Antibody Fv variants against an HxlR family regulator

The target is a DNA-binding transcriptional regulator of the HxlR family, from Rhodobacterales.

Target sequence: MFETRTTEKLAEAPALESIGDRWTLLIIWASLNGVTRFDDYQRHLGVARNILSTRLSRLVEQGILVKRPVHEGARRLEYRITPKGADLRIALTEIERWGAKWNGPSV

Starting Fv: VH: EVQLVQSGAEVKKPGSSVKVSCKASGGSFRNSAFSWVRQAPGQGLEWMGVIDVIYGIANYAQKFQGRVTITADESTSTAYMELSSLRSEDTAVYYCAREDFDRDDSYSWGQGTLVTVSS VL: NFMLTQPHSVSESPGKTVTISCTRSSGSIGATNVQWYQQRPGSAPTTVIYEDDERASGVPDRFSGSIDSSSNSASLTISGLKTEDEADYYCQSLDSSTDDVVFGGGTKLTVL

The site is mostly helical. It takes in Arg22 and Trp23, much of the stretch from Phe38 to Arg58, including the Gly46–Val47–Ala48 loop, and the more distant Lys67, Arg75 and Arg76. Binder residues carry H: or L: for the heavy or light chain, and target residues have no prefix. Numbering is sequential along each chain.

All structures and effects described here are predictions, and none rests on a binding measurement. Each variant is compared with the template, the best design up to that point.

H:V50I adds a methyl group to a valine in CDR-H2. The starting Fv cannot be placed reliably on the target, so the valine's partners are unknown. In the prediction, this mutant looks like a step backward. Its placement is also uncertain, so contacts cannot explain the loss, and the template stays.

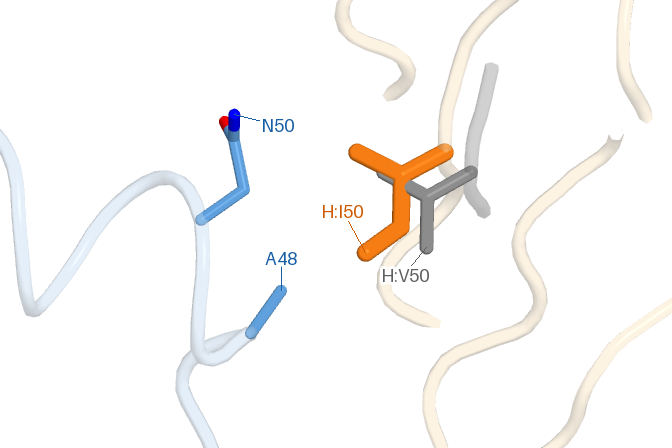
H:V50I near Ala48 and Asn50, with the old side chain gray, the new one orange and target residues blue. In every panel, a dashed line is a polar contact in that particular model; the discussion ignores those that don't recur across predictions.

H:Y55F removes the hydroxyl from a CDR-H2 tyrosine whose contacts are likewise undefined. For this substitution, predicted binding is lower. No dependable pose emerges, so a role for the hydroxyl is only an inference. The tyrosine is kept.

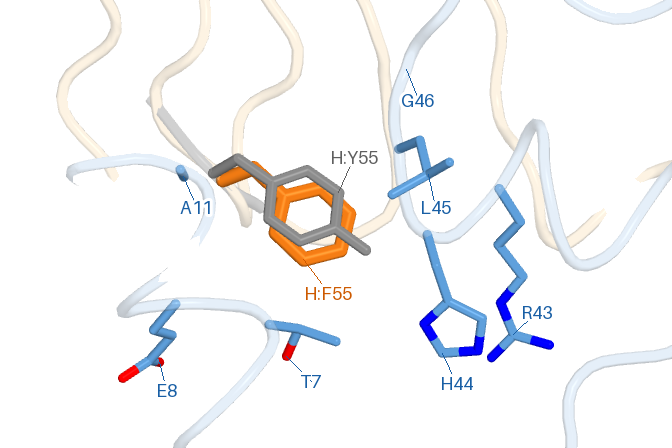
H:Y55F, with the old binder laid onto the new pose, near Thr7, Glu8, Ala11 and Arg43 to Gly46.

H:Y55W puts a larger aromatic group at the same position. When it comes to this substitution, modelled binding stays about where it was. The tryptophan rests against Trp23 and hydrogen bonds to the Leu45 backbone. Tryptophan and tyrosine both combine a ring with a hydrogen-bond donor, which may be why they fare better than phenylalanine. The template is unchanged.

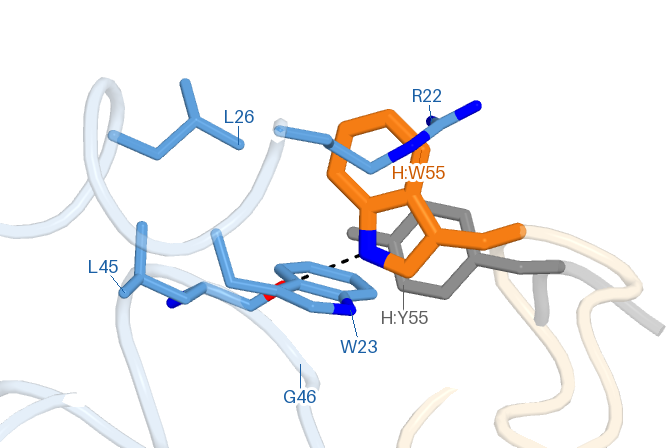
H:Y55W beside Arg22, Trp23, Leu26, Leu45 and Gly46.

H:Y107E exchanges a CDR-H3 tyrosine, with no assignable contacts, for an acid. This substitution tends to improve predicted binding, and by a wide margin. The glutamate lies along Arg49 and forms a salt bridge with it. Pairing with that positive charge plausibly helps the Fv settle into a defined orientation. This variant becomes the template.

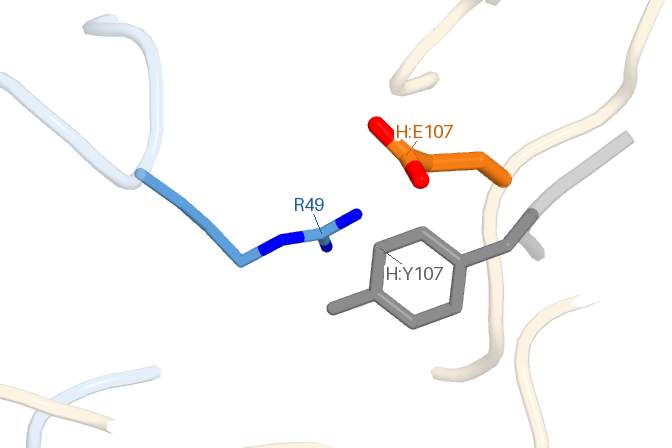
H:Y107E beside Arg49.

L:T32V replaces a hydroxyl with a methyl group in CDR-L1, where the threonine sits against Thr54. Introducing it raises the binder's predicted affinity. The valine only grazes Ser53 and Ser57, so direct contacts do not account for the gain. It joins H:Y107E in the template.

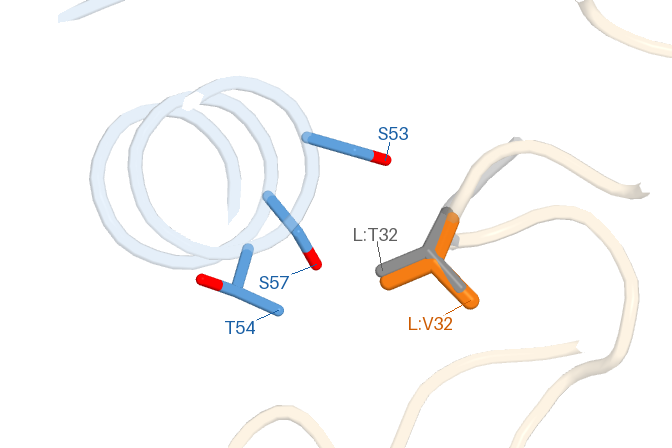
L:T32V near Ser53, Thr54 and Ser57.

H:Y55M changes the CDR-H2 tyrosine, which in this template leans on Trp23 and hydrogen bonds to the Leu45 backbone. Under this variant, interaction with the target is expected to be strongly disfavoured. The Fv no longer has a reliable placement. Methionine offers neither ring nor donor, which fits the idea that this position needs both. The tyrosine stays.

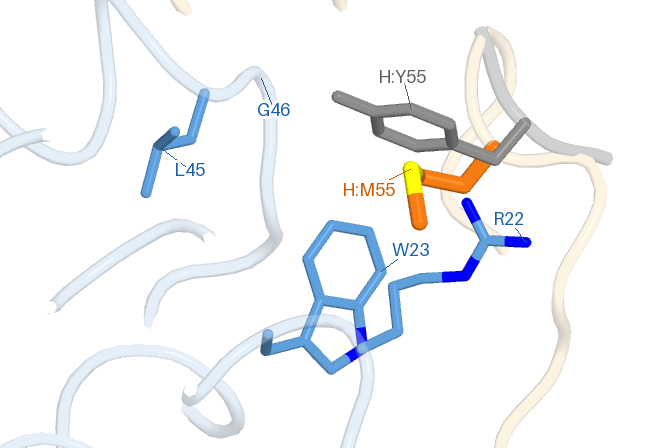
H:Y55M, laid onto the earlier design's pose, near Arg22, Trp23, Leu45 and Gly46.

H:D52F replaces a CDR-H2 aspartate that touches Val47 and Ala48 and hydrogen bonds to the Ala48 backbone. Frankly, the modelled mutant looks like a large step backward. Its pose is too uncertain to read, but a phenyl ring may simply be too bulky this close to the target loop. The substitution is dropped.

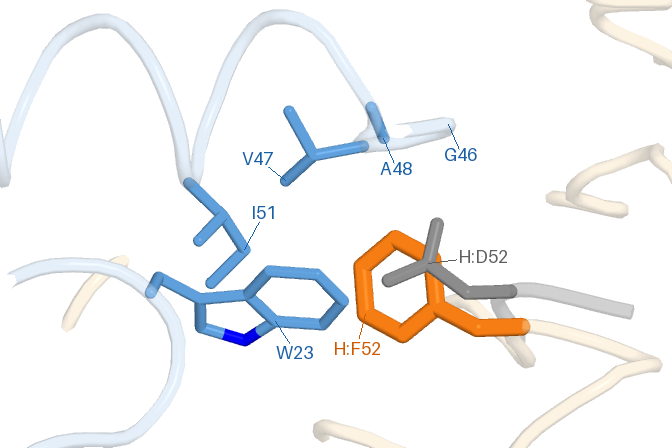
H:D52F with Trp23, Gly46, Val47, Ala48 and Ile51.

L:E54D shortens a CDR-L2 acid that forms a salt bridge with Arg76. For this variant, computed binding is steady. The aspartate finds no lasting partner, and a hydrogen bond from L:Gln35 to Arg49 also disappears. The shorter side chain probably cannot reach Arg76, and that bridge seems to contribute little. The template keeps glutamate.

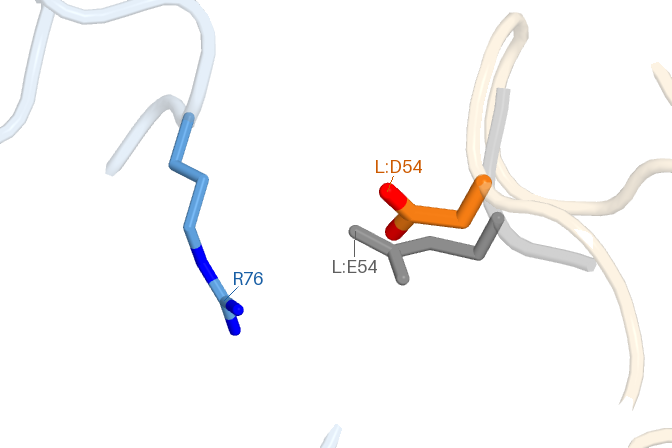
L:E54D near Arg76.

L:D99L alters a CDR-L3 aspartate that forms salt bridges with Arg55 and Arg58, hydrogen bonds to Thr54, touches Ile51 and shares a backbone hydrogen bond with Asn50. With this substitution, predicted binding gets much worse. Leucine keeps the backbone bond and rests on Thr54, but both salt bridges go. Contacts from H:Asn59 to Ile51, L:Asn33 to Ser53 and L:Gln35 to Arg49 are lost too. The carboxylate appears to anchor the Fv on this basic helix, and it is retained.

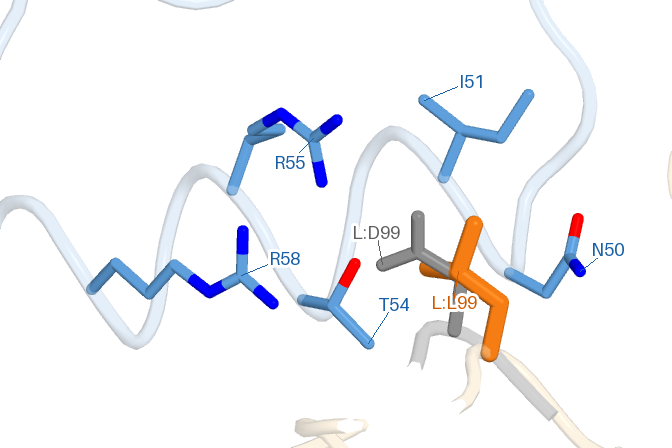
L:D99L among Asn50, Ile51, Thr54, Arg55 and Arg58.

Consider H:V50Y, which enlarges the CDR-H2 valine now seen against Ala48. It is predicted to worsen binding sharply. The tyrosine meets Ile51 instead, while H:Ala33 leaves Ala48 and H:Asp52 loses its Val47 contact and its hydrogen bond to Ala48. New contacts from H:Tyr55 to Arg22, H:Glu99 to Ala48 and L:Glu51 to Arg49 do not compensate. Since isoleucine also does worse, extra bulk here probably disturbs the fit around the target loop. Valine stays.

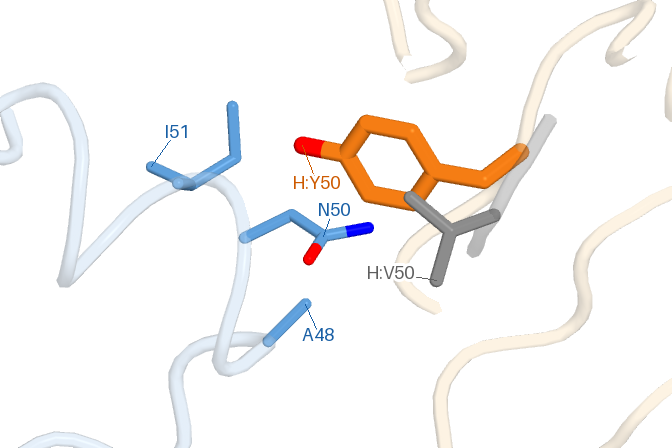
H:V50Y near Ala48, Asn50 and Ile51.

H:D104P removes a CDR-H3 aspartate that pairs with Arg43 but also lies close to the like-charged Asp39. Introducing proline raises the expected affinity. Its ring packs against Asp39, and the position gains a backbone hydrogen bond with Arg49. Elsewhere, H:Glu99 meets Ala48 as H:Phe101 leaves it, H:Asp102 touches Arg43, and L:Glu54 pairs with Arg75. Relief of charge repulsion, perhaps with a stiffer loop, likely outweighs the lost salt bridge. The proline is carried forward in the template.

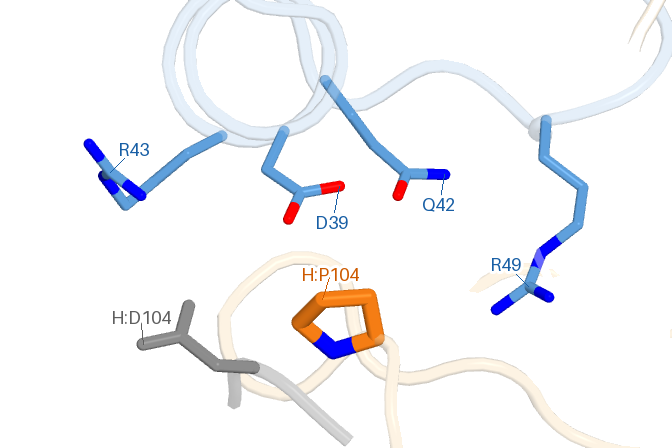
H:D104P with Asp39, Gln42, Arg43 and Arg49.

L:S97A takes the hydroxyl from a CDR-L3 serine that has a backbone hydrogen bond with Arg58. Under this variant, the modelled interaction is essentially unaffected. Alanine keeps that bond, presumably because it needs no serine hydroxyl. The bridge from L:Glu54 to Arg75 lapses without evident cost. The template keeps serine.

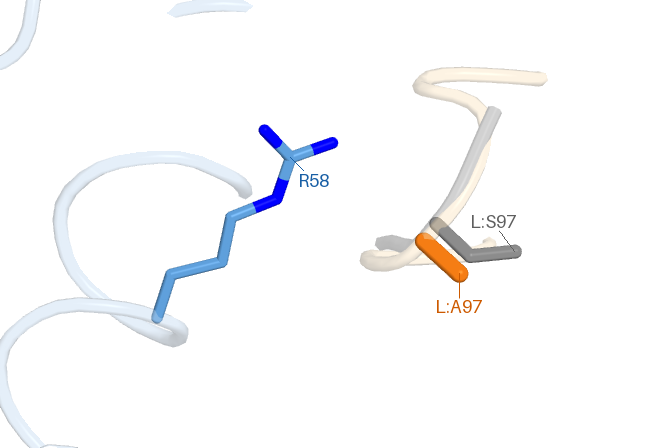
L:S97A beside Arg58.

H:F101L trims a CDR-H3 phenylalanine that lies across Gln42, Gly46 and Val47. In the prediction, this mutant looks like a major step backward. Leucine still reaches Gln42 and Gly46 but misses Val47, and the contacts from H:Asp102 to Arg43 and L:Glu54 to Arg75 vanish. A broad, flat ring probably covers this loop better than a branched side chain can. Phenylalanine remains.

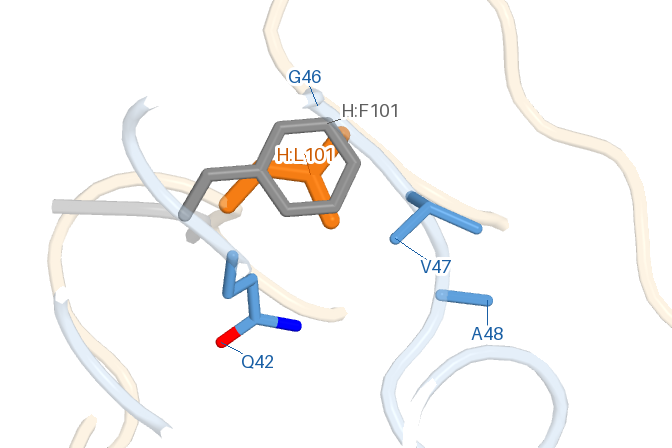
H:F101L with Gln42, Gly46, Val47 and Ala48.

L:S96A changes a CDR-L3 serine that touches Thr54 and has a backbone hydrogen bond with Arg58. For this substitution, predicted binding holds about level. The bond survives while the Thr54 contact goes, suggesting that the hydroxyl adds little. The template is unchanged.

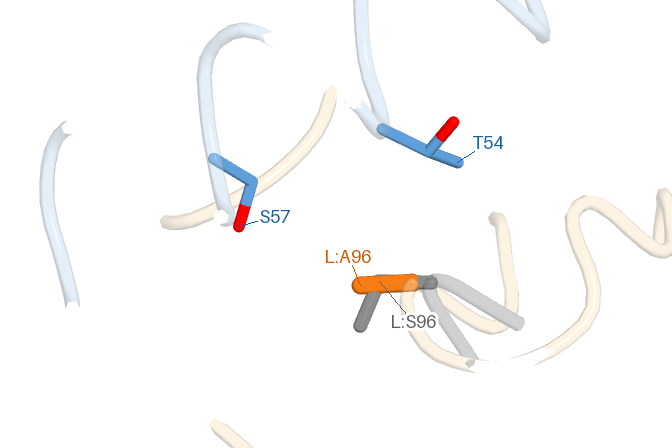
L:S96A near Thr54 and Ser57.

H:D52V puts a small hydrophobic residue in place of the aspartate that contacts Val47 and Ala48 and bonds to the Ala48 backbone. Here, computed binding stays roughly where it was. Valine keeps only the packing against Ala48, and the contacts from L:Glu54 to Arg75 and L:Ser96 to Thr54 drop out. Set beside the phenylalanine result, this suggests that compact size matters more than the hydrogen bond. Aspartate is kept.

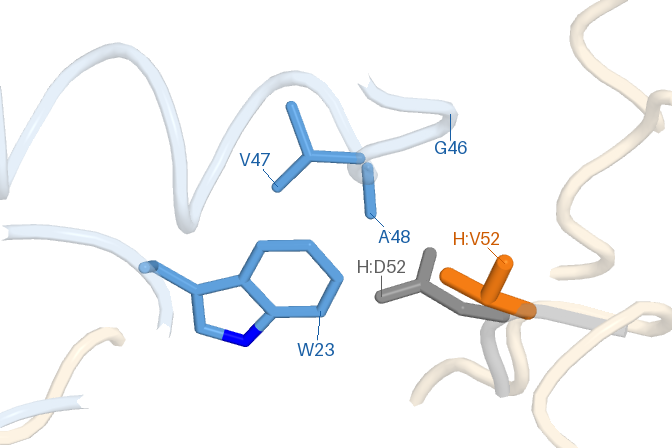
H:D52V with Trp23, Gly46, Val47 and Ala48.

The best design combines H:Y107E, L:T32V and H:D104P. It is predicted to bind far better than the starting Fv, with moderate confidence in its modelled interface.

Final Fv: VH: EVQLVQSGAEVKKPGSSVKVSCKASGGSFRNSAFSWVRQAPGQGLEWMGVIDVIYGIANYAQKFQGRVTITADESTSTAYMELSSLRSEDTAVYYCAREDFDRPDSESWGQGTLVTVSS VL: NFMLTQPHSVSESPGKTVTISCTRSSGSIGAVNVQWYQQRPGSAPTTVIYEDDERASGVPDRFSGSIDSSSNSASLTISGLKTEDEADYYCQSLDSSTDDVVFGGGTKLTVL

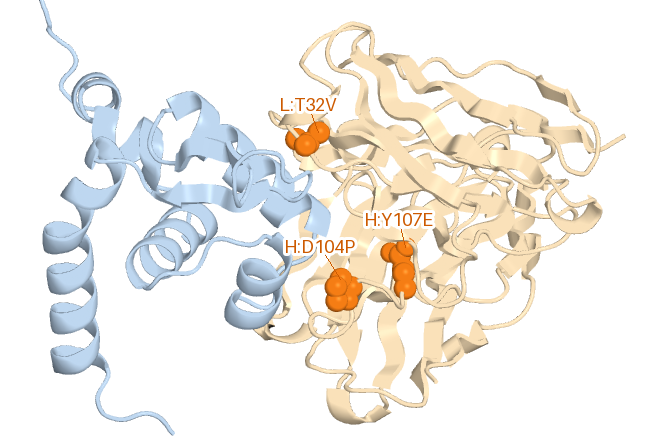
The final complex, with the target pale blue, the binder pale orange and the side chains from H:Y107E, L:T32V and H:D104P as orange spheres.

The predictions favour acids directed at the basic stretch from Arg49 to Arg58. L:Asp99 pairs with Arg55 and Arg58, and H:Glu99, which no variant tests, pairs with Arg49. Glutamate is strongly preferred to tyrosine at H:107, although its own bridge to Arg49 is absent from the final model. Charge helps only in some places: near Asp39, proline at H:104 does better than an acid, and the bridges from L:Glu54 to Arg75 and Arg76 each seem dispensable.

Around the Gly46 to Ala48 loop, the predictions favour valine at H:50, a compact residue at H:52 and phenylalanine at H:101, with a hydrogen-bonding aromatic at H:55 against Trp23 and Leu45. Valine is preferred to threonine at L:32 for unclear reasons, while L:96 and L:97 each tolerate alanine. The changes to avoid are added bulk at H:50 or H:52, loss of the ring or donor at H:55, loss of the ring at H:101, and a hydrophobic replacement for L:Asp99.